The target is the phosphoribosylformylglycinamidine synthase subunit PurS from a Candidatus Woesearchaeota archaeon.

Target sequence: MPAKTVEMIVSLKVPDTTAITALQTLQKIGFSKIRNVGRYDYYKFSIEGNEEKFRSQICKADILVNANKHAYTFSIPRENNIKILVKNINDDGSIILATLKNRLGFKNIEKIEKGTLWSLTIEADEKEAGKIADKAAKELLVNENYQEYKILGD

Starting minibinder: NPELERALALMEKLEGEIAEYRRIIEKYKDEPDSPEGVRARFKLEMAQAAYRINKVLAKQLRKEQ

The predicted pose of the binder on its target:
Amino acid sequence: MPAKTVEMIVSLKVPDTTAITALQTLQKIGFSKIRNVGRYDYYKFSIEGNEEKFRSQICKADILVNANKHAYTFSIPRENNIKILVKNINDDGSIILATLKNRLGFKNIEKIEKGTLWSLTIEADEKEAGKIADKAAKELLVNENYQEYKILGD
Amino acid sequence: NPELERALALMEKLEGEIAEYRRIIEKYKDEPDSPEGVRARFKLEMAQAAYRINKVLAKQLRKEQ
Repeated sequence: MPAKTVEMIVSLKVPDTTAITALQTLQKIGFSKIRNVGRYDYYKFSIEGNEEKFRSQICKADILVNANKHAYTFSIPRENNIKILVKNINDDGSIILATLKNRLGFKNIEKIEKGTLWSLTIEADEKEAGKIADKAAKELLVNENYQEYKILGD
Repeated sequence: NPELERALALMEKLEGEIAEYRRIIEKYKDEPDSPEGVRARFKLEMAQAAYRINKVLAKQLRKEQ
């Protein structure tokens, strides 16, 4: 049977100053149609077994979610906003995976993908919004020397 | 330890990036609201955060050798 997948995004419960500064910087450097920026930690797990049970357990892993500071969701909306997933080329999540399996008892995880998910609200049609998002990634949100990115949903 | 080596290599790259962004910020110190100055400050903050994370990771990996 193919492995099942679970995606989880994690954000601050308080206003994210990095996301606020990113929006202000994008607007200053010429991206006037970008109206909002969200930022999330992104995780995608390939697992054996029950997804619902895994979701109820993984959200309690303190190395991923600090219940006092973070909100989390397993639902990544793909409509009306452009999502940019940024991953560090040298950070494949192997250290987090080892901790989850060997110290926290998550033996059923086969693979982890991690990154930063940027959510841009862009006042443009879908095709133009995609071009704006790609340019914003290259000009600010991504360092292509050691990061890669993709625009989700398209 | 290949994971330690990757963390140390990234820290070295980030040190170079941090130095370059500081140079740009100094170049534009009399125009702090310029697009170039504002961008460099954001990039510096991001690079410094990445450096701190990798420094902690490298310390952990040395303990586990």

All structures and outcomes here are model predictions, and none has been tested experimentally.

## Variant 1

The binder's Phe42 rests against target Thr18, Thr21, Ala22, Thr25 and Leu140, while Glu64 has no lasting contact. Is Phe42Met + Glu64Arg predicted to harm or help the complex?

It does great harm. The pose shifts, leaving Met42 against target Ala22, Trp118 and Leu140, and Arg64 unengaged. A flexible chain may fill this patch less well than a broad ring.

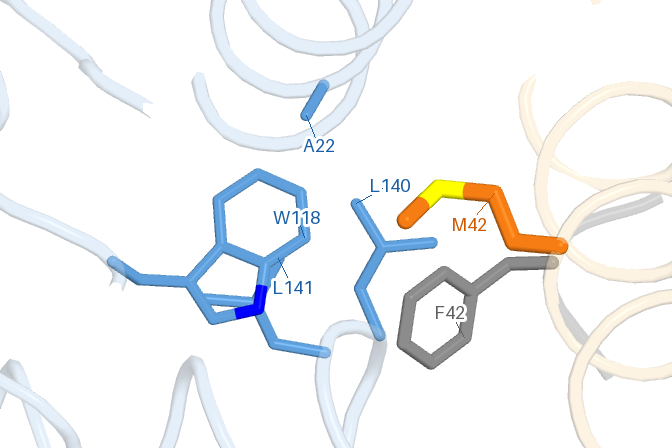
Phe42Met near target Ala22, Trp118 and Leu140, with the old binder overlaid on the new pose, the old side chain gray, the new one orange and target residues blue. In every panel, a dashed line is a polar contact in that particular model; the discussion ignores those that don't recur across predictions.

## Variant 2

Arg6 only grazes target Asn90, and Phe42 covers the patch around target Ala22. Does Arg6Met + Phe42Val make a stronger or weaker predicted binder than the incumbent, the best design so far?

A weaker one. The binder docks differently, with Met6 free and Val42 merely brushing target Asp41, Tyr43, Ile63 and Ile96. Valine is probably too small to anchor the original pose.

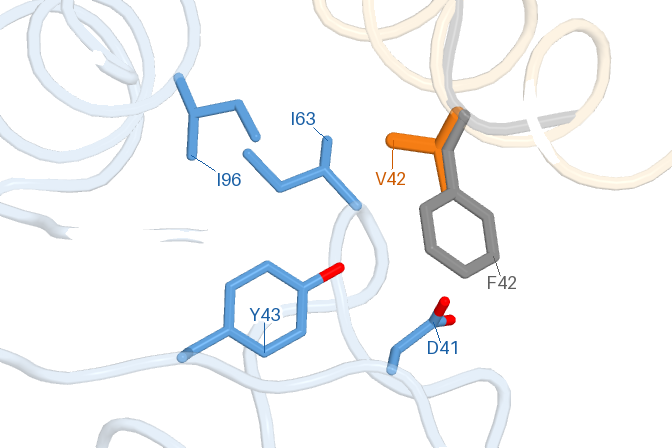
Phe42Val near target Asp41, Tyr43, Ile63 and Ile96, with the old binder overlaid on the new pose.

## Variant 3

Glu17 hydrogen-bonds to target Asn143 and Asn145, and Pro35 touches target Ile29. Is complex formation predicted to be favoured or disfavoured by Glu17Gln + Pro35Asp?

Disfavoured. Gln17 keeps the Asn143 bond but only leans on Asn145, and Asp35 still meets Ile29. Losing a hydrogen bond, or putting a charge beside isoleucine, could be responsible.

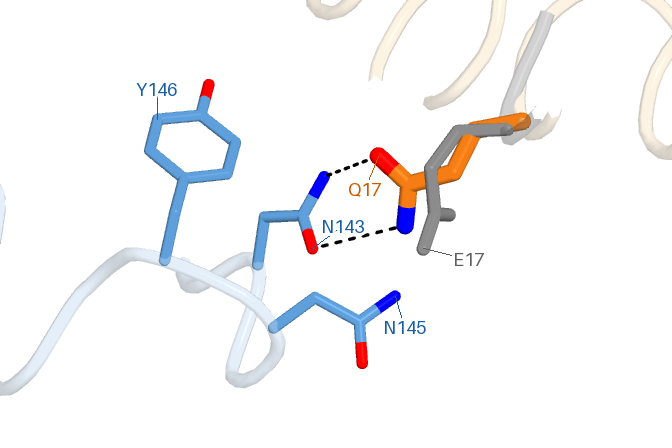
Glu17Gln beside target Asn143, Asn145 and Tyr146.

## Variant 4

Glu17 still bonds to target Asn143 and Asn145. What does Glu17Lys do to predicted affinity?

It leaves it about unchanged. Lys17 lies against Asn145, and the binder's Tyr21 takes over the bond to Asn143, which may compensate. The negative charge seems dispensable.

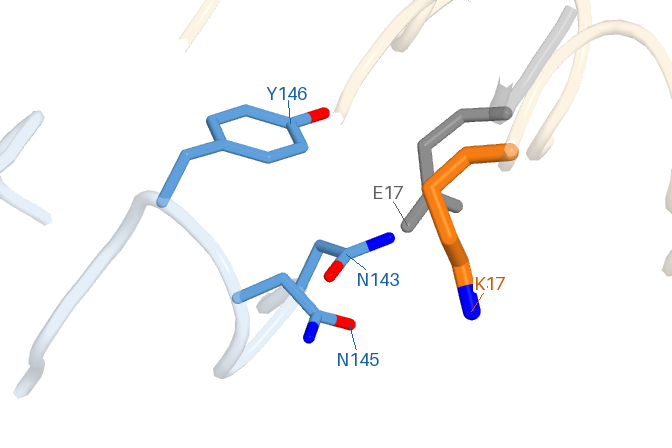
Glu17Lys beside target Asn143, Asn145 and Tyr146.

## Variant 5

Lys43 touches target Leu140 and hydrogen-bonds to the backbone there and at Val142. Is Lys43Arg harmful or helpful in the model?

Neither, apparently. Arg43 keeps these contacts and also reaches target Asn143. Both side chains are long and positive, so either can plausibly serve backbone carbonyls.

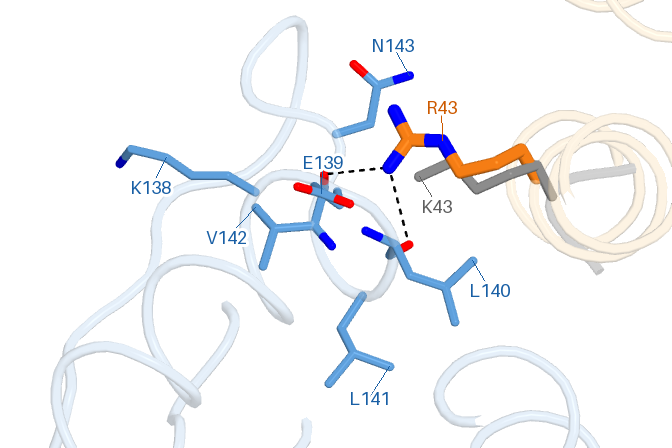
Lys43Arg beside target Leu140, Val142 and Asn143.

## Variant 6

Glu17 bonds to target Asn143 and Asn145, and Arg39 to the backbone of target Glu139. Is Glu17Leu + Arg39Tyr predicted to harm or help the complex?

It is very harmful. Leu17 meets target Tyr146 and Tyr39 meets target Leu140, but both positions lose their hydrogen bonds, and the binder's Pro35 leaves target Ile29. A bulky ring at 39 may unsettle this end of the helix, though the pair cannot separate the causes.

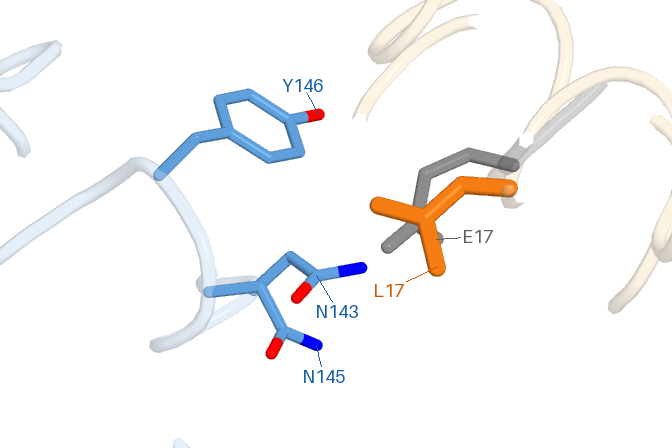
Glu17Leu beside target Asn143, Asn145 and Tyr146.

## Variant 7

Arg6 skims target Asn90, while Lys43 bonds to the target backbone at Leu140 and Val142. Is the Arg6Ile + Lys43His variant expected to bind more strongly or more weakly than the incumbent?

Far more weakly. The model cannot place the binder reliably, so there are no contacts to interpret. Histidine might lack the reach and charge that lysine and arginine share.

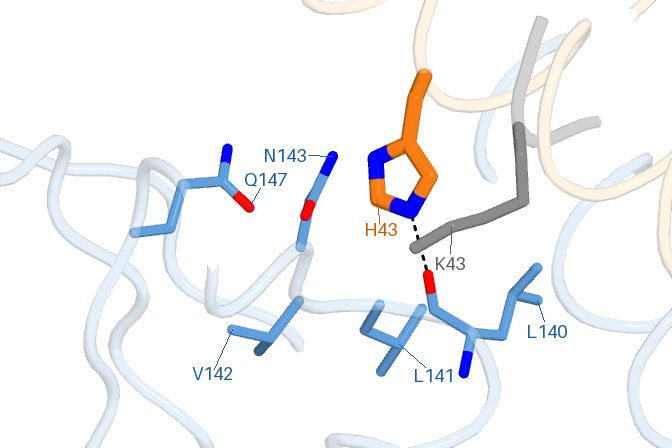
Lys43His near target Leu140, Val142 and Asn143.

## Variant 8

Glu3, early in the first helix, hydrogen-bonds to target Ser94. Is complex formation predicted to be favoured or disfavoured by Glu3Gln?

Favoured, and this variant becomes the incumbent. Gln3 forms hydrogen bonds with target Asn90 that involve both backbones. The binder's Ala50 also gains target Tyr146, and its Gln60 gains target Ile95. A neutral amide can both donate and accept hydrogen bonds, and probably suits a loop carrying target Asp91 and Asp92 better than an acid does.

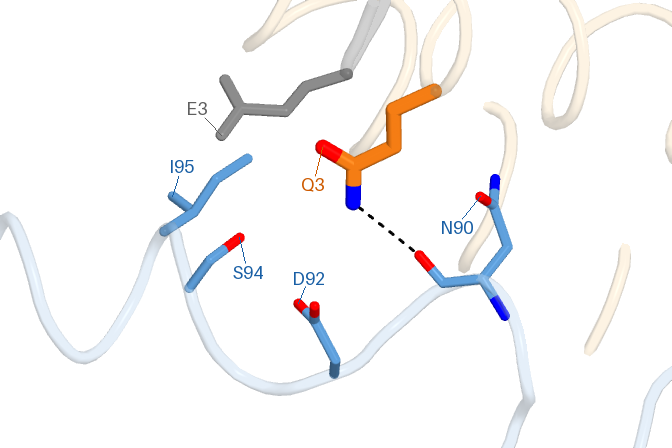
Glu3Gln beside target Asn90, Asp92 and Ser94.

## Variant 9

In the new incumbent, Glu17 bonds to target Asn143 and Gln60 touches target Ile95. What does Glu17Leu + Gln60Phe do to predicted affinity?

It raises it, and both edits are carried forward. Leu17 nestles against target Asn145 and Tyr146, while Phe60 spreads over target Ser94, Ile95 and Ala98. The binder's Gln3 adds a bond to target Asp92, and its Arg6 and Leu10 settle against target Asn90 and Ile89, respectively. Burying more nonpolar surface is a likely benefit, though neither edit is isolated. Leu17 can be accommodated, which casts suspicion on Tyr39 in variant 6.

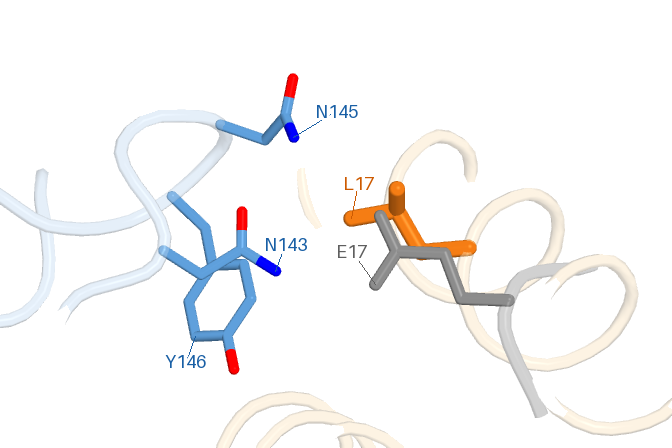
Glu17Leu beside target Asn143, Asn145 and Tyr146.

## Variant 10

Asp33 and Ala47 hydrogen-bond through their backbones to target Lys28 and Tyr146, respectively. Is Asp33Glu + Ala47Ile harmful or helpful in the model?

Harmful, apparently. Glu33 keeps its bond, but Ile47 presses against Tyr146 instead of bonding to it, and the binder's distant Gln3 loses its hydrogen bonds. Extra bulk at 47 may nudge the binder out of register.

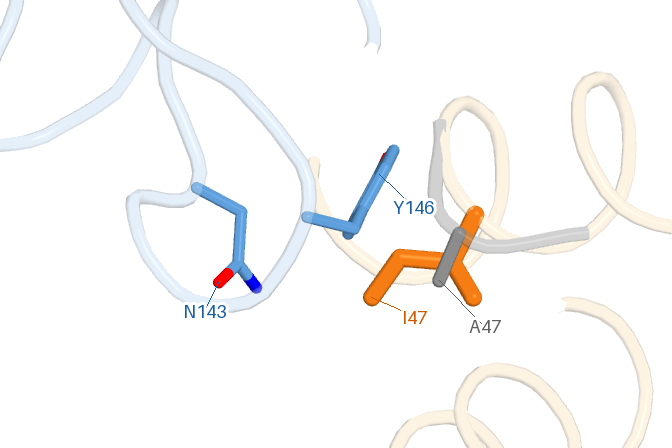
Ala47Ile beside target Asn143 and Tyr146.

## Variant 11

Arg6 now lies against target Asn90 and hydrogen-bonds to it. Is Arg6Lys predicted to harm or help the complex?

Neither; it is roughly neutral. Lys6 keeps the contact without the hydrogen bond, suggesting that this bond adds little.

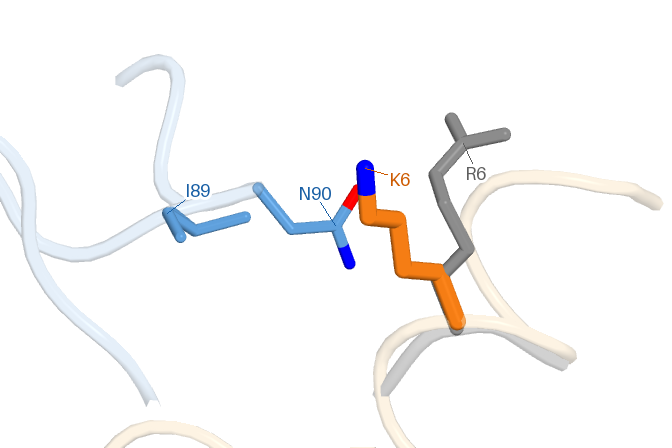
Arg6Lys beside target Ile89 and Asn90.

## Variant 12

Val38 touches target Lys28, while Arg39 now only grazes target Thr25, Ile29, Glu139 and Leu140. Does Val38Ala + Arg39Lys make a stronger or weaker predicted binder than the incumbent?

Neither; the two are about equivalent. Ala38 draws back from Lys28, Lys39 rests on Leu140, and the binder's Phe42 exchanges target Thr21 for Trp118 and Leu141. Small losses and gains may cancel.

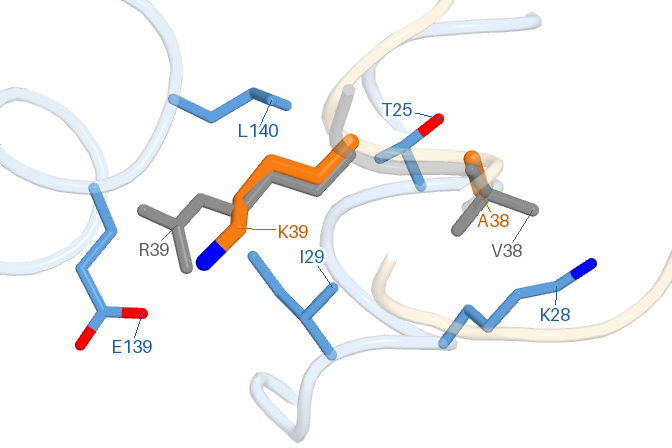
Val38Ala + Arg39Lys near target Thr25, Lys28, Ile29, Glu139 and Leu140.

## Variant 13

Gln3 hydrogen-bonds to target Asn90 and Asp92, and Arg39 sits loosely near target Leu140. Is complex formation predicted to be favoured or disfavoured by Gln3Leu + Arg39Tyr?

Strongly disfavoured. The binder adopts another pose, with Leu3 brushing target Lys28 and Tyr39 finding no stable partner. Leucine cannot reproduce the amide's bonds, and Tyr39 again accompanies a large loss, so both may contribute.

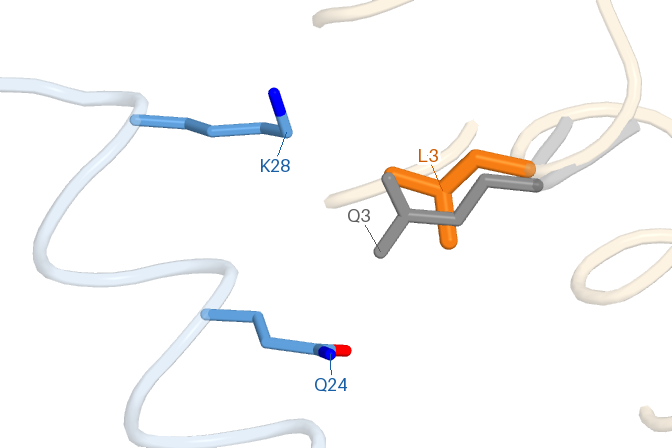
Gln3Leu near target Gln24 and Lys28, with the old binder overlaid on the new pose.

## Variant 14

Arg39 makes only glancing contact with target Thr25, Ile29, Glu139 and Leu140. What does Arg39Val do to predicted affinity?

It changes little. Val39 fits against Ile29 and Leu140, while the binder's Pro35 lets go of Ile29. This looks like an even trade at a position that needs no charge.

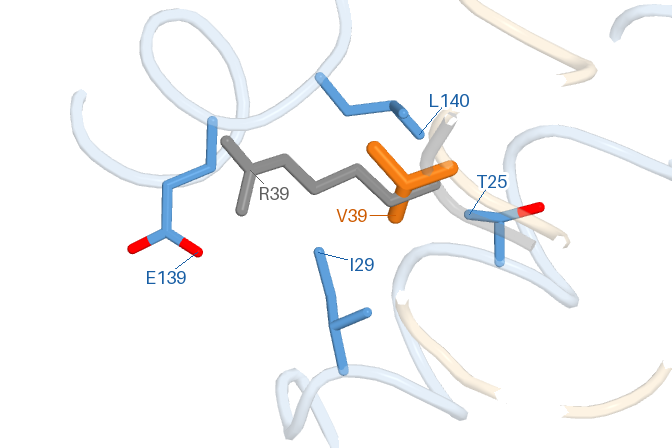
Arg39Val among target Thr25, Ile29, Glu139 and Leu140.

## Variant 15

Leu17 rests against target Asn145 and Tyr146, and Phe42 against target Thr21, Ala22 and Leu140. Is Leu17Lys + Phe42Met harmful or helpful in the model?

Very harmful, apparently. The pose shifts, Lys17 hardly reaches Asn145, Met42 loses Thr21, and the binder's Leu10 leaves target Ile89 and Tyr146. Met42 is again a suspect. Lysine was tolerated at 17 earlier, but it replaced glutamate then and removes a nonpolar contact now.

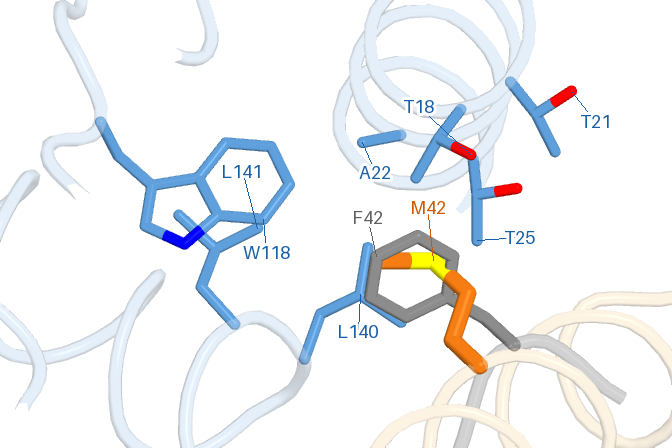
Phe42Met near target Thr21, Ala22, Trp118 and Leu140.

## Variant 16

Leu17 contacts target Asn145 and Tyr146, and Tyr21 hydrogen-bonds to target Asn143. Is Leu17Trp + Tyr21Gln predicted to harm or help the complex?

It harms it greatly. Trp17 lies against Asn143 instead, Gln21 disengages, and the binder's Arg6, Leu10 and Lys13 lose contacts. Tryptophan may be too large here, and glutamine too short to replace tyrosine.

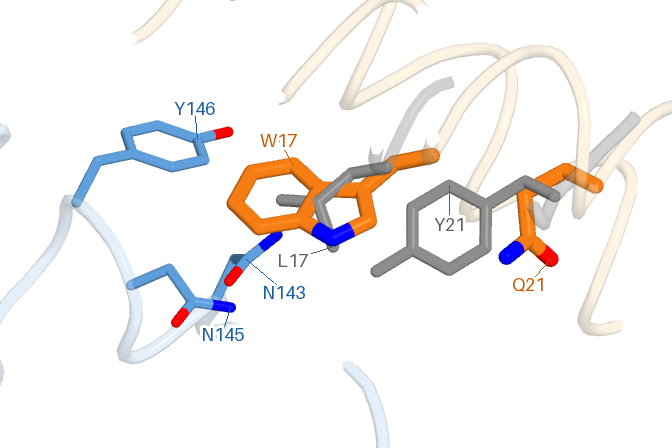
Leu17Trp + Tyr21Gln beside target Asn143, Asn145 and Tyr146.

## Variant 17

Gln3 bonds to target Asn90 and Asp92. Is the Gln3Met variant expected to bind more strongly or more weakly than the incumbent?

More weakly. Met3 only skims Asn90, and the binder's Phe60 loses target Ser94 and Ala98. Methionine is similar in size to glutamine, so this single edit suggests that the polar amide is what counts.

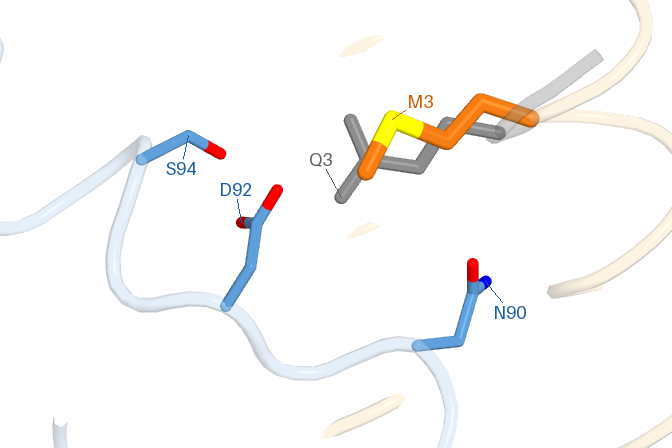
Gln3Met beside target Asn90, Asp92 and Ser94.

## Variant 18

Arg6 bonds to target Asn90, and Phe60 covers target Ser94, Ile95 and Ala98. Is complex formation predicted to be favoured or disfavoured by Arg6Ser + Phe60Leu?

Disfavoured. Ser6 scarcely reaches Asn90, Leu60 has no lasting contact, and the binder's Gln3 loses its hydrogen bonds. Shortening both side chains probably loosens this end of the interface.

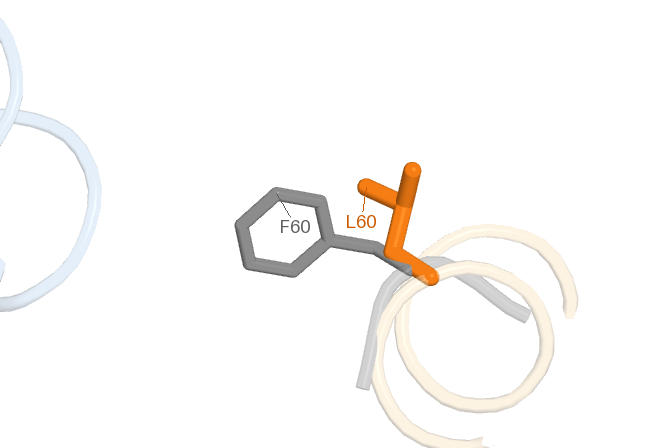
Phe60Leu, with the old binder overlaid on the new pose and no target residue near enough to draw.

## Variant 19

Lys13 lies along target Asn145 and bonds to its backbone, while Phe42 contacts target Thr21, Ala22 and Leu140. What does Lys13Asn + Phe42Ser do to predicted affinity?

It lowers it. The binder docks differently, and neither new residue holds on to the target. Small, polar serine is probably a poor substitute for the ring, and asparagine may lack lysine's reach.

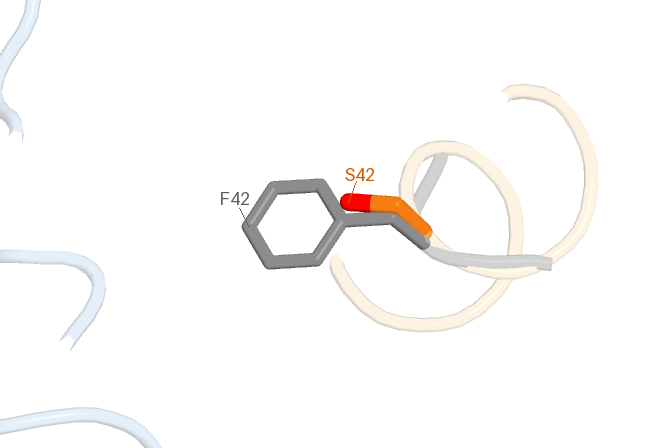
Phe42Ser, with the old binder overlaid on the new pose and no target residue near enough to draw.

## What the target wants

The best design is variant 9, carrying Glu3Gln + Glu17Leu + Gln60Phe. It is predicted to bind far better than the starting design, and its interface is modelled with confidence.

Final sequence: NPQLERALALMEKLEGLIAEYRRIIEKYKDEPDSPEGVRARFKLEMAQAAYRINKVLAKFLRKEQ

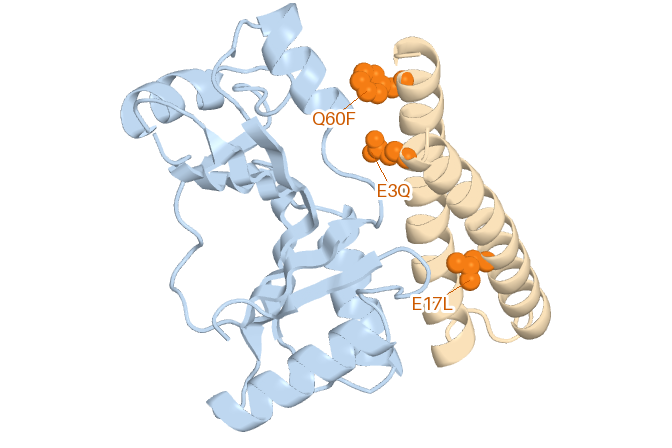
The final complex, with the target pale blue, the binder pale orange and the side chains that differ from the start as orange spheres.

The predictions favour a neutral amide at binder position 3, facing target Asn90 and Asp92, over an acid or a nonpolar chain. They also favour keeping Phe42 against target Thr21, Ala22 and Leu140. Every variant replacing that ring fares worse and changes pose, although each carries a second edit.

Around target Tyr146, the favoured arrangement is Leu10, Leu14 and Leu17 on the binder's first helix, with small Ala47 and Ala50 on its second. The binder's Lys13 and Tyr21 supply hydrogen bonds to target Asn145 and Asn143. Over target Ile95, the model prefers nonpolar cover from the binder's Leu57 and Phe60, with Phe60 and Leu17 supported as a pair.

Binder positions 6 and 43 accept lysine or arginine, and 39 accepts arginine, lysine or valine. On the weaker evidence of paired edits, the predictions discourage tyrosine at 39, tryptophan at 17, histidine at 43, isoleucine at 47, and shorter side chains at 6, 13, 21 and 60.